The target was the cytoplasmic chaperone TorD from Rubrivivax.

Target sequence: MSEMQVHNGDEAPTRAALWALLARVVIERPTPQWLDELDTELATVEAGRPLAPQLSGLLVALRKSRRHPGGATVLAVDRTRLLSMVMHGETLSPPCESAALGAAPGGDRVLDVLRSYREAGYEAMAALGAPDHLGNELRFVAHLCRLEGEALAAGDAAAAQRWRAQQLRFLSRHVLAWVPAHCEQLAAKAATGYYAAAAVLIGRACKLALDELDPFTPMIPVAA

Starting nanobody, numbered sequentially along the chain: QVQLQESGGGLVQPGGSLRLSCAASGYTFEYTKMNWVRQAPGEGREWVSYISRDGSSTFYADSVKGRFTIARDNVKNTLYLLMDSLKSDDTAVYYCARRNYEIYDNPYEHYWGQGTQVTVSS

Folding the sequences together gives this model.
């Protein structure tokens, strides 16, 4: 009983807020209004958090872009180059799992993404152009974290554990299969410090996610 | 898809040393933590050691602490167990294991290799 509560690392609402932020950085057009909202949110980040250096780097890059009247336009151009589903004829694939892995867009991998969404009541944003777009997969992780937090607030530990298990599965099977490697390429190809910093932050968050959700416990062997 | 294959077991004298290897495939090895588990004849499985995904954190069962060293090579997708000062009580089949995140009903279920036999003769 109490051991399950001990493995509850960061609070699920805090994780949900992080993953929602990462998703919005990918999804939102970099309008002055969005950049103002993001600046406000990043300015409240505590220095001791695991991703604080990367969040601070994003804030610094964001503020550099905001100093110039045309900064939002430069960001919008870079976003289109990096995060559009349109093939650009460069070495960077479209920002979706199937394209990054050379898998068929209607194949088993994408069908499993859709099944995961359906099981959790997540509706993919059609405007992103693909259900397995980076923005959708990140937003789905945020959705799962939120469901865990709601279950914990309602005192339903069993449901919370089931939502946590779905986070572990989706991160392991889908997000970690392609996102960290794709983010390395995004960071290298970004024309702006903002999108380079965003890519670094997203990649780092993905690499740390399993450690936070599945901290060390001695294995209890289970029948094969 | 997930495949784990142990090797390096054998017969040794008490006080001897062995190095076990576990070749991993079918998943992104560097993003998952790994364990060694052993099973002595007629006994249940016993957890032996753990290593974090980047190798920065390691833990050992009290019965092997100070004698065994877990390590990993994320370029070669290989997990290791270096065993020194072997005792007869270390006789067992040794398995490498990684958590099976596909099982919702039991989030602690693991993928296992076929095992490698270690025999410490009297």
């Amino acid at each position: 009983m109490s051991e399950m509560q001990v493995h509850n690392g960061d609070e699920a609402p805090t994780r949900a807020a992080l993953w929602a932020l990462l998703a919005r950085v990918v999804i939102e057009r970099p309008t002055p209004q969005w950049l103002d909202e993001l600046d406000t949110e990043l300015a409240t980040v505590e220095a001791g958090r695991p991703l604080a250096p990367q969040l601070s780097g994003l804030l610094v890059a964001l503020r550099k872009s905001r100093r110039h009247p045309g900064g939002a336009t430069v960001l919008a151009v870079d976003r289109t180059r990096l995060l559009s589903m349109v093939m650009h004829g460069e070495t960077l694939s479209p920002p979706c799992e199937s394209a990054a892995l050379g898998a068929a867009p209607g194949g088993d991998r994408v069908l499993d993404v859709l099944r995961s969404y359906r099981e959790a009541g997540y509706e993919a944003m059609a405007a992103l152009g693909a259900p397995d777009h980076l923005g959708n997969e990140l937003r789905f992780v945020a959705h799962l974290c939120r469901l865990e937090g709601e279950a914990l607030a309602a005192g339903d530990a069993a449901a919370a554990q089931r939502w946590r298990a779905q986070q572990l599965r989706f991160l392991s099977r889908h997000v970690l299969a392609w996102v960290p490697a794709h983010c390395e390429q995004l960071a290298a190809k970004a024309a702006t410090g903002y999108y380079a910093a965003a890519a670094v932050l997203i990649g780092r968050a993905c690499k740390l996610a399993l450690d936070e959700l599945d901290p060390f416990t001695p294995m209890i062997p289970v029948a094969a | 898809q997930v495949q784990l294959q142990e090797s390096g077991g054998g017969l040794v004298q008490p006080g001897g040393s062995l190095r076990l290897s576990c070749a991993a495939s079918g998943y992104t090895f560097e993003y998952t933590k790994m364990n060694w588990v052993r099973q002595a004849p007629g006994e249940g499985r016993e957890w032996v050691s753990y290593i974090s995904r980047d190798g920065s954190s390691t833990f050992y069962a009290d019965s092997v602490k100070g004698r065994f060293t877990i390590a990993r090579d994320n370029v070669k997708n290989t997990l290791y167990l270096l065993m020194d000062s072997l005792k007869s009580d270390d006789t067992a089949v040794y398995y490498c294991a990684r958590r099976n995140y596909e099982i919702y009903d039991n989030p602690y279920e693991h993928y296992w290799g076929q095992g490698t036999q270690v025999t410490v003769s009297s």

Nothing was measured in the laboratory; all structures and effects on binding are a model's predictions.

## Mutant 1: Y31L

Y31L, in the binder's CDR1, was predicted to be tolerated. Leucine kept the position hydrophobic while giving up the aromatic ring and hydroxyl. Neither version could be placed reliably on TorD, so no contacts explained the tie. The starting design remained the parent sequence.

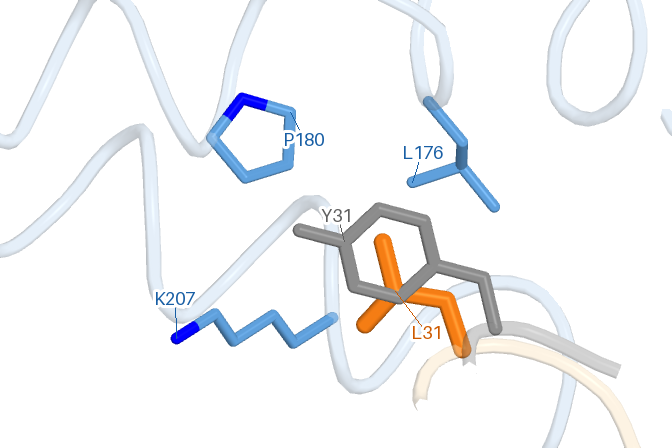
Y31L, with the old side chain in gray, the new one in orange, and target residues Leu176, Pro180 and Lys207 in blue. Each close-up shows one of several predicted models, with close polar atoms joined by dashes; the text follows the consensus of the predictions, so the two can differ.

## Mutant 2: R99T

Predicted affinity was lower with R99T in CDR3, and the edit was dropped. A long, positively charged side chain had become short and neutral, but with both poses uncertain, the loss could not be traced to a contact.

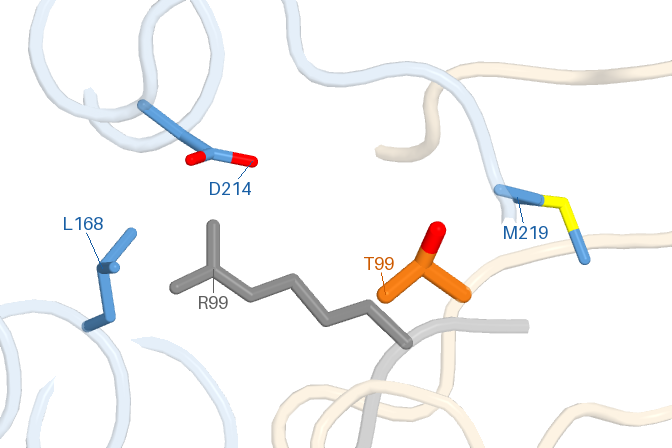
R99T, shown with target residues Leu168, Asp214 and Met219.

## Mutant 3: Y31N

Y31N gave a poorer predicted binder, and Tyr31 stayed. There was still no dependable pose. Since leucine had been tolerated and the small, polar asparagine was not, this CDR1 position appeared to prefer a hydrophobic side chain.

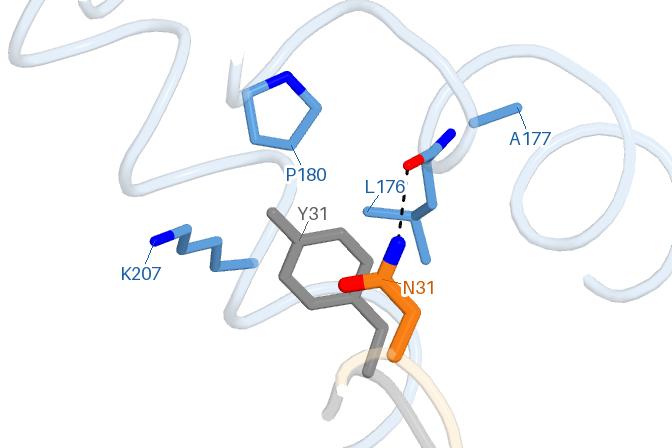
Y31N, shown with target residues Leu176, Ala177, Pro180 and Lys207.

## Mutant 4: R53W

The CDR2 edit R53W was predicted to be advantageous and entered the parent sequence. The nanobody could now be placed with confidence: Trp53 lay against Lys207 and Leu208 on a TorD helix and formed a hydrogen bond to the backbone of Lys207.

An indole ring offers a broad surface to leucine and to the hydrocarbon stem of lysine. The edit may also have helped by removing a positive charge from the neighbourhood of that lysine.

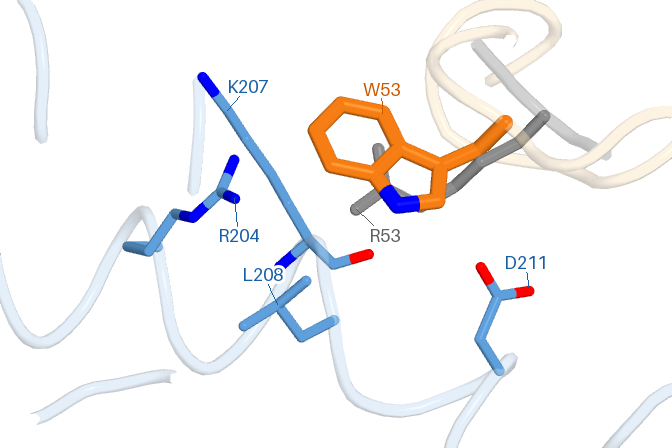
R53W, shown with target residues Arg204, Lys207, Leu208 and Asp211.

## Mutant 5: S52K

With S52K, also in CDR2, predicted affinity was essentially unchanged, and the edit was not kept. Ser52 had only grazed the target's Asp211, whereas lysine rested against it, and the binder's Thr28 gained a contact with target Ala177. Despite the opposite charges of Lys52 and Asp211, no salt bridge appeared, and the added contacts brought no evident benefit.

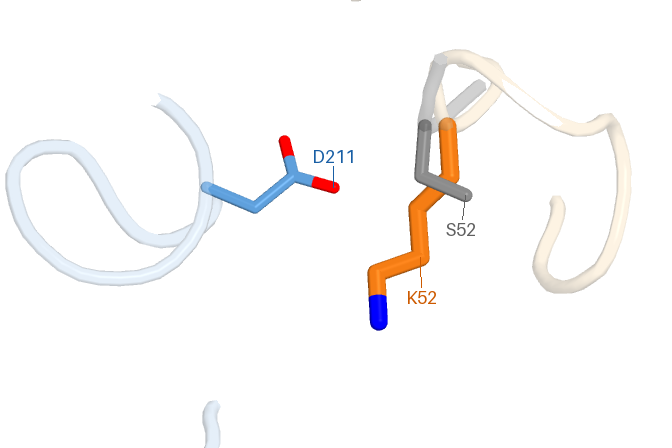
S52K, shown with target residue Asp211.

## Mutant 6: Y101Q

Y101Q in CDR3 was predicted to be severely damaging. In the parent sequence, Tyr101 fitted against Leu168, Ser172, Leu210 and Asp214 of TorD and formed a hydrogen bond to Asp214. With glutamine, the complex no longer had a reliable pose.

Glutamine can form hydrogen bonds, but it is shorter and has no ring to lay against the leucines. Tyrosine probably mattered because it combined packing with a well-placed hydroxyl, and it was retained.

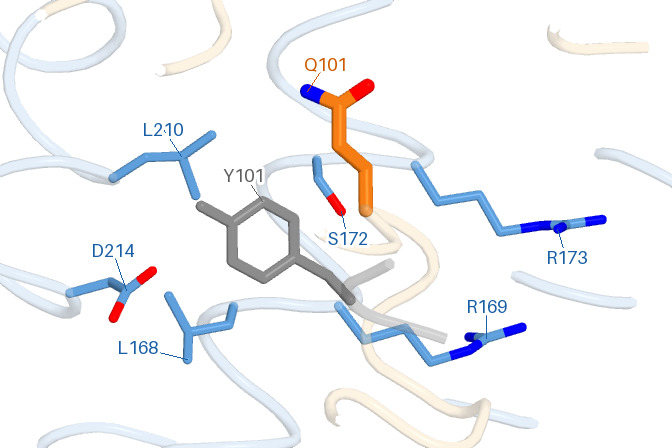
Y101Q, overlaid on the parent pose with target residues Leu168, Arg169, Ser172, Arg173, Leu210 and Asp214.

## Mutant 7: Y31R

Predicted affinity was far lower with Y31R, which was discarded. The binder's Tyr31 had covered target Leu176, Pro180 and Lys207, while the mutant could not be positioned with confidence. Arginine presumably suited this patch badly, bringing a positive charge to a largely nonpolar surface beside a lysine. That reading agreed with the earlier preference for leucine over asparagine.

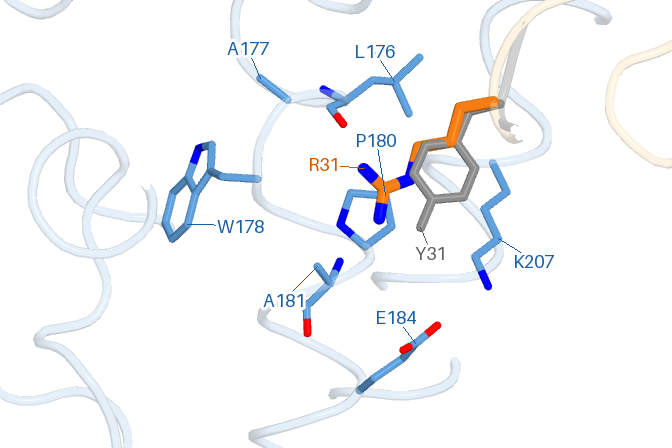
Y31R, overlaid on the parent pose with target residues including Leu176, Pro180, Glu184 and Lys207.

## Mutant 8: E109A

E109A in CDR3 produced a better predicted binder and was carried forward with R53W. Glu109 had made only glancing contact with Val222 in TorD's C-terminal loop, and alanine merely brushed Val222 and Ala224. The neighbouring binder residue, His110, gained packing against target Pro221.

The benefit may therefore have been indirect. Removing a carboxylate that had no salt-bridge partner could have let this stretch of CDR3 settle against the hydrophobic loop.

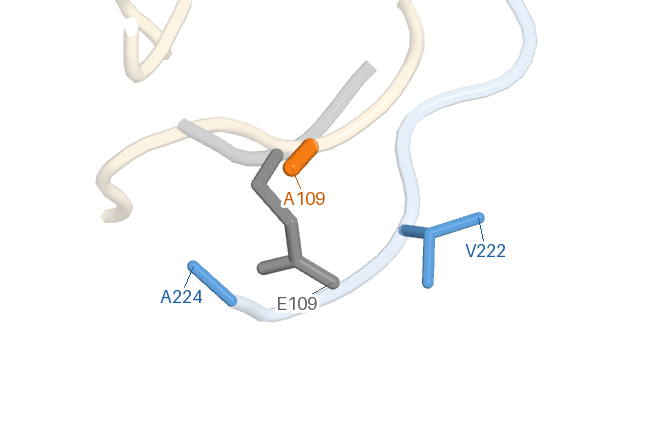
E109A, shown with target residues Val222 and Ala224.

## Mutant 9: Y104P

Predicted affinity was higher with the CDR3 edit Y104P, which joined R53W/E109A in the parent sequence. Tyr104 had leaned on Ala165, Gln166 and Arg169 of a target helix. Proline kept the contacts with Ala165 and Arg169 but lost Gln166, so the contacts alone did not explain the gain. Because proline restricts the backbone, it may have held CDR3 in a shape suited to the helix.

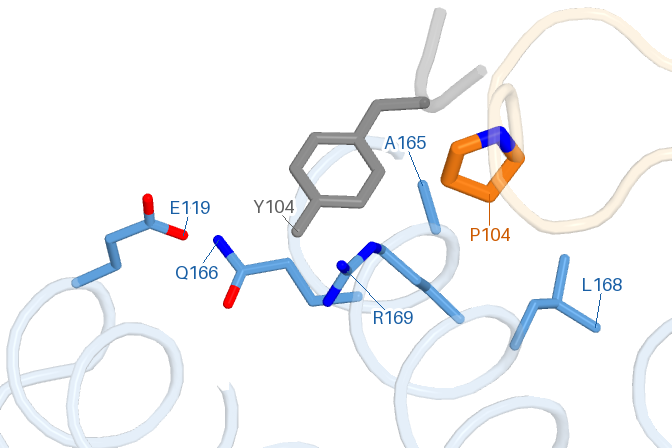
Y104P, shown with target residues Glu119, Ala165, Gln166, Leu168 and Arg169.

## Mutant 10: E102R

Reversing a CDR3 charge with E102R gave a much poorer predicted binder. Glu102 had formed salt bridges with TorD's Arg169 and Arg173. Arginine abolished them and put its own positive charge near Arg173, while the binder's Pro104 lost its contact with Arg169.

These target arginines, about a helical turn apart, made a natural site for a carboxylate. Replacing attraction with repulsion most likely caused the large loss, and Glu102 was kept.

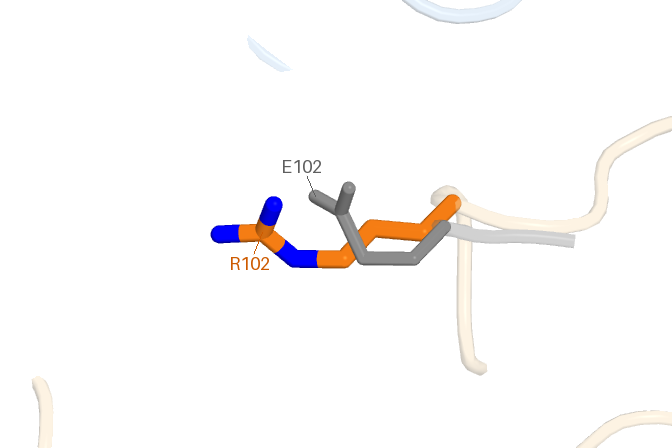
E102R, with the parent binder overlaid on the mutant's pose.

## Mutant 11: W53H

W53H in CDR2 was predicted to be damaging. In the current parent sequence, Trp53 sat against target Lys207, Leu208 and Asp211. Histidine preserved those contacts and added hydrogen bonds to the backbone of Lys207 and to Asp211, reaching the latter through both its side chain and its backbone.

Hydrogen bonds at a surface compete with water and often yield little net gain. Here they apparently failed to make up for the broader nonpolar face of tryptophan, which stayed.

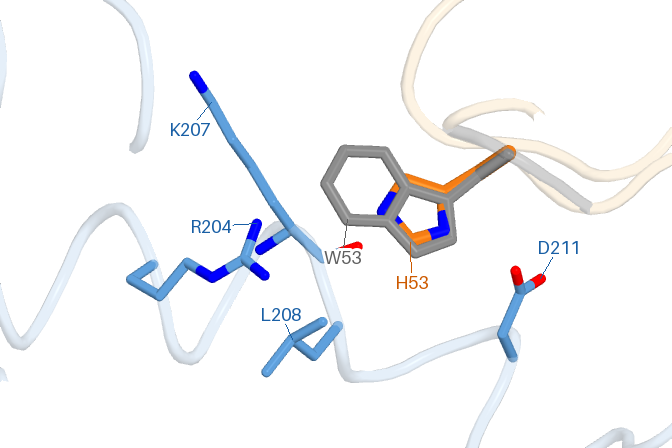
W53H, shown with target residues Arg204, Lys207, Leu208 and Asp211.

## Mutant 12: H110V

The CDR3 edit H110V lowered predicted affinity and was set aside. His110 had rested on target Pro221 and formed backbone-to-backbone hydrogen bonds with Val222 and Ala224. Valine met target Ile220 instead, and the nanobody shifted.

In the new pose, the binder's Tyr27 touched target Leu176 and formed hydrogen bonds to the backbones of Ser172 and Arg173. However, binder Lys33 lost its salt bridge to Asp214, and framework residues Val37 and Trp47 came away from target Pro221 and Phe216, respectively. Histidine thus seemed to help align the C-terminal loop along the binder.

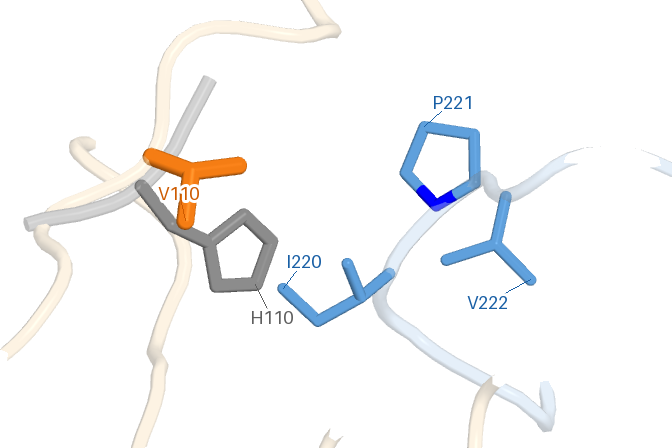
H110V, shown with target residues Ile220, Pro221 and Val222.

## Mutant 13: Y31W

The CDR1 mutant Y31W was a poorer predicted binder than the parent sequence. Like tyrosine, tryptophan covered target Leu176, Pro180 and Lys207, and it added a hydrogen bond to the backbone of Leu176. The binder's Trp53, however, lost contact with target Leu208. Since binder positions 31 and 53 both bordered Lys207, the larger ring may have disturbed its neighbour's fit. Tyr31 was retained.

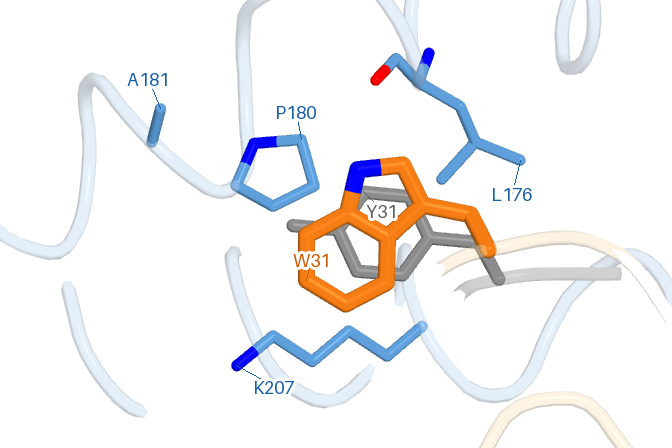
Y31W, shown with target residues Leu176, Pro180, Ala181 and Lys207.

## Mutant 14: F59Y

F59Y in CDR2 was predicted to be tolerated, with no clear gain. Both rings lay against Phe216 in TorD's C-terminal loop, and the added hydroxyl made no hydrogen bond to the target. The shared aromatic ring probably supplied what the contact needed, and the parent sequence kept Phe59.

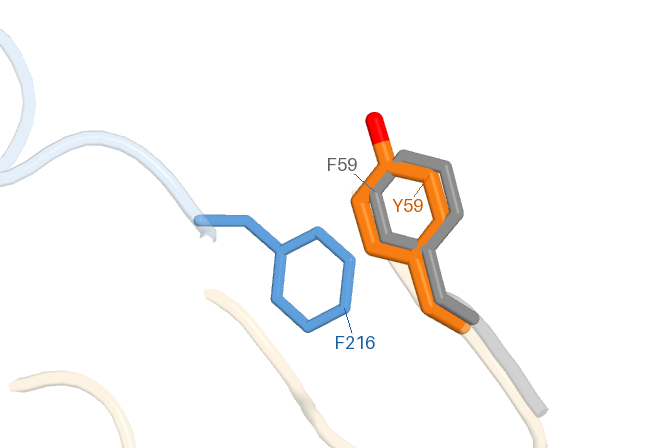
F59Y, shown with target residue Phe216.

## Mutant 15: S52M

Predicted affinity was lower with S52M in CDR2, so serine stayed. Methionine pressed against target Asp211, which Ser52 had scarcely reached, and the binder's Lys33 gained packing against target Asp214. These gains did not explain the decline. Size alone was an unlikely cause, because lysine had been tolerated, but a nonpolar side chain may have screened the Asp211 carboxylate from water without offering a compensating charge.

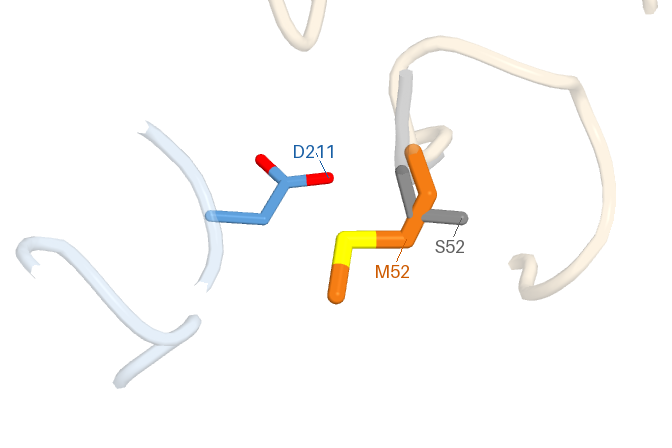
S52M, shown with target residue Asp211.

## The resulting design

The best design overall carried R53W/Y104P/E109A. It was a far better predicted binder than the starting nanobody, and its interface was modelled with moderate confidence.

Final sequence: QVQLQESGGGLVQPGGSLRLSCAASGYTFEYTKMNWVRQAPGEGREWVSYISWDGSSTFYADSVKGRFTIARDNVKNTLYLLMDSLKSDDTAVYYCARRNYEIPDNPYAHYWGQGTQVTVSS

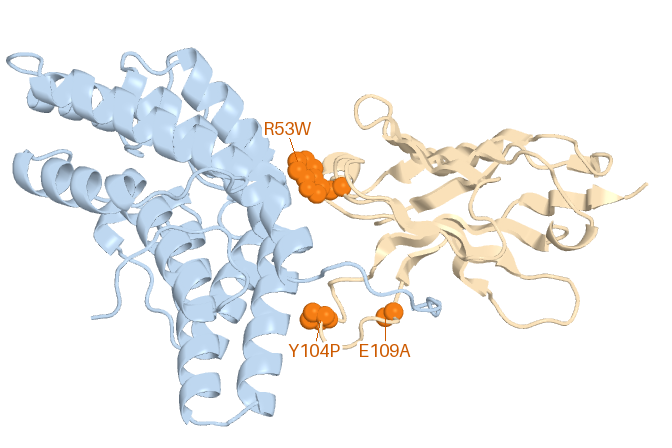
The final complex, with TorD in pale blue, the nanobody in pale orange and the side chains of R53W/Y104P/E109A as orange spheres.

## What TorD wanted from a binder

Along TorD's helices, the predictions favored aromatic side chains on the binder: Tyr31 over Leu176, Pro180 and Lys207; Trp53 against Lys207, Leu208 and Asp211; and Tyr101 against Leu168 and Leu210, with a hydrogen bond to Asp214. They also favored proline at binder position 104, beside target Ala165 and Arg169. Complementary charges were preferred, with the binder's Glu102 facing Arg169 and Arg173, and its Lys33 and Arg99 paired with Asp214. That pairing in the final model offered a plausible reason for the cost of R99T.

The target's C-terminal loop was held by nonpolar packing and backbone hydrogen bonds. Binder residues Trp47, Tyr50 and Phe59 gathered around Phe216, while Tyr108 and His110 lay on Met219 and Pro221 and paired with the loop's backbone. Between them, at position 109, a small neutral alanine was preferred to glutamate. The framework also took part through Val37 and Arg45 at target Pro221 and Trp112 at Ala223, although no framework position was varied.

The predictions argued against arginine at binder positions 31, 53 and 102, smaller polar replacements for the aromatics at 31, 53 and 101, and valine at 110. Nor did they reward extra contact for its own sake: tryptophan at 31, methionine at 52 and histidine at 53 each added interactions with TorD, yet each lowered predicted affinity.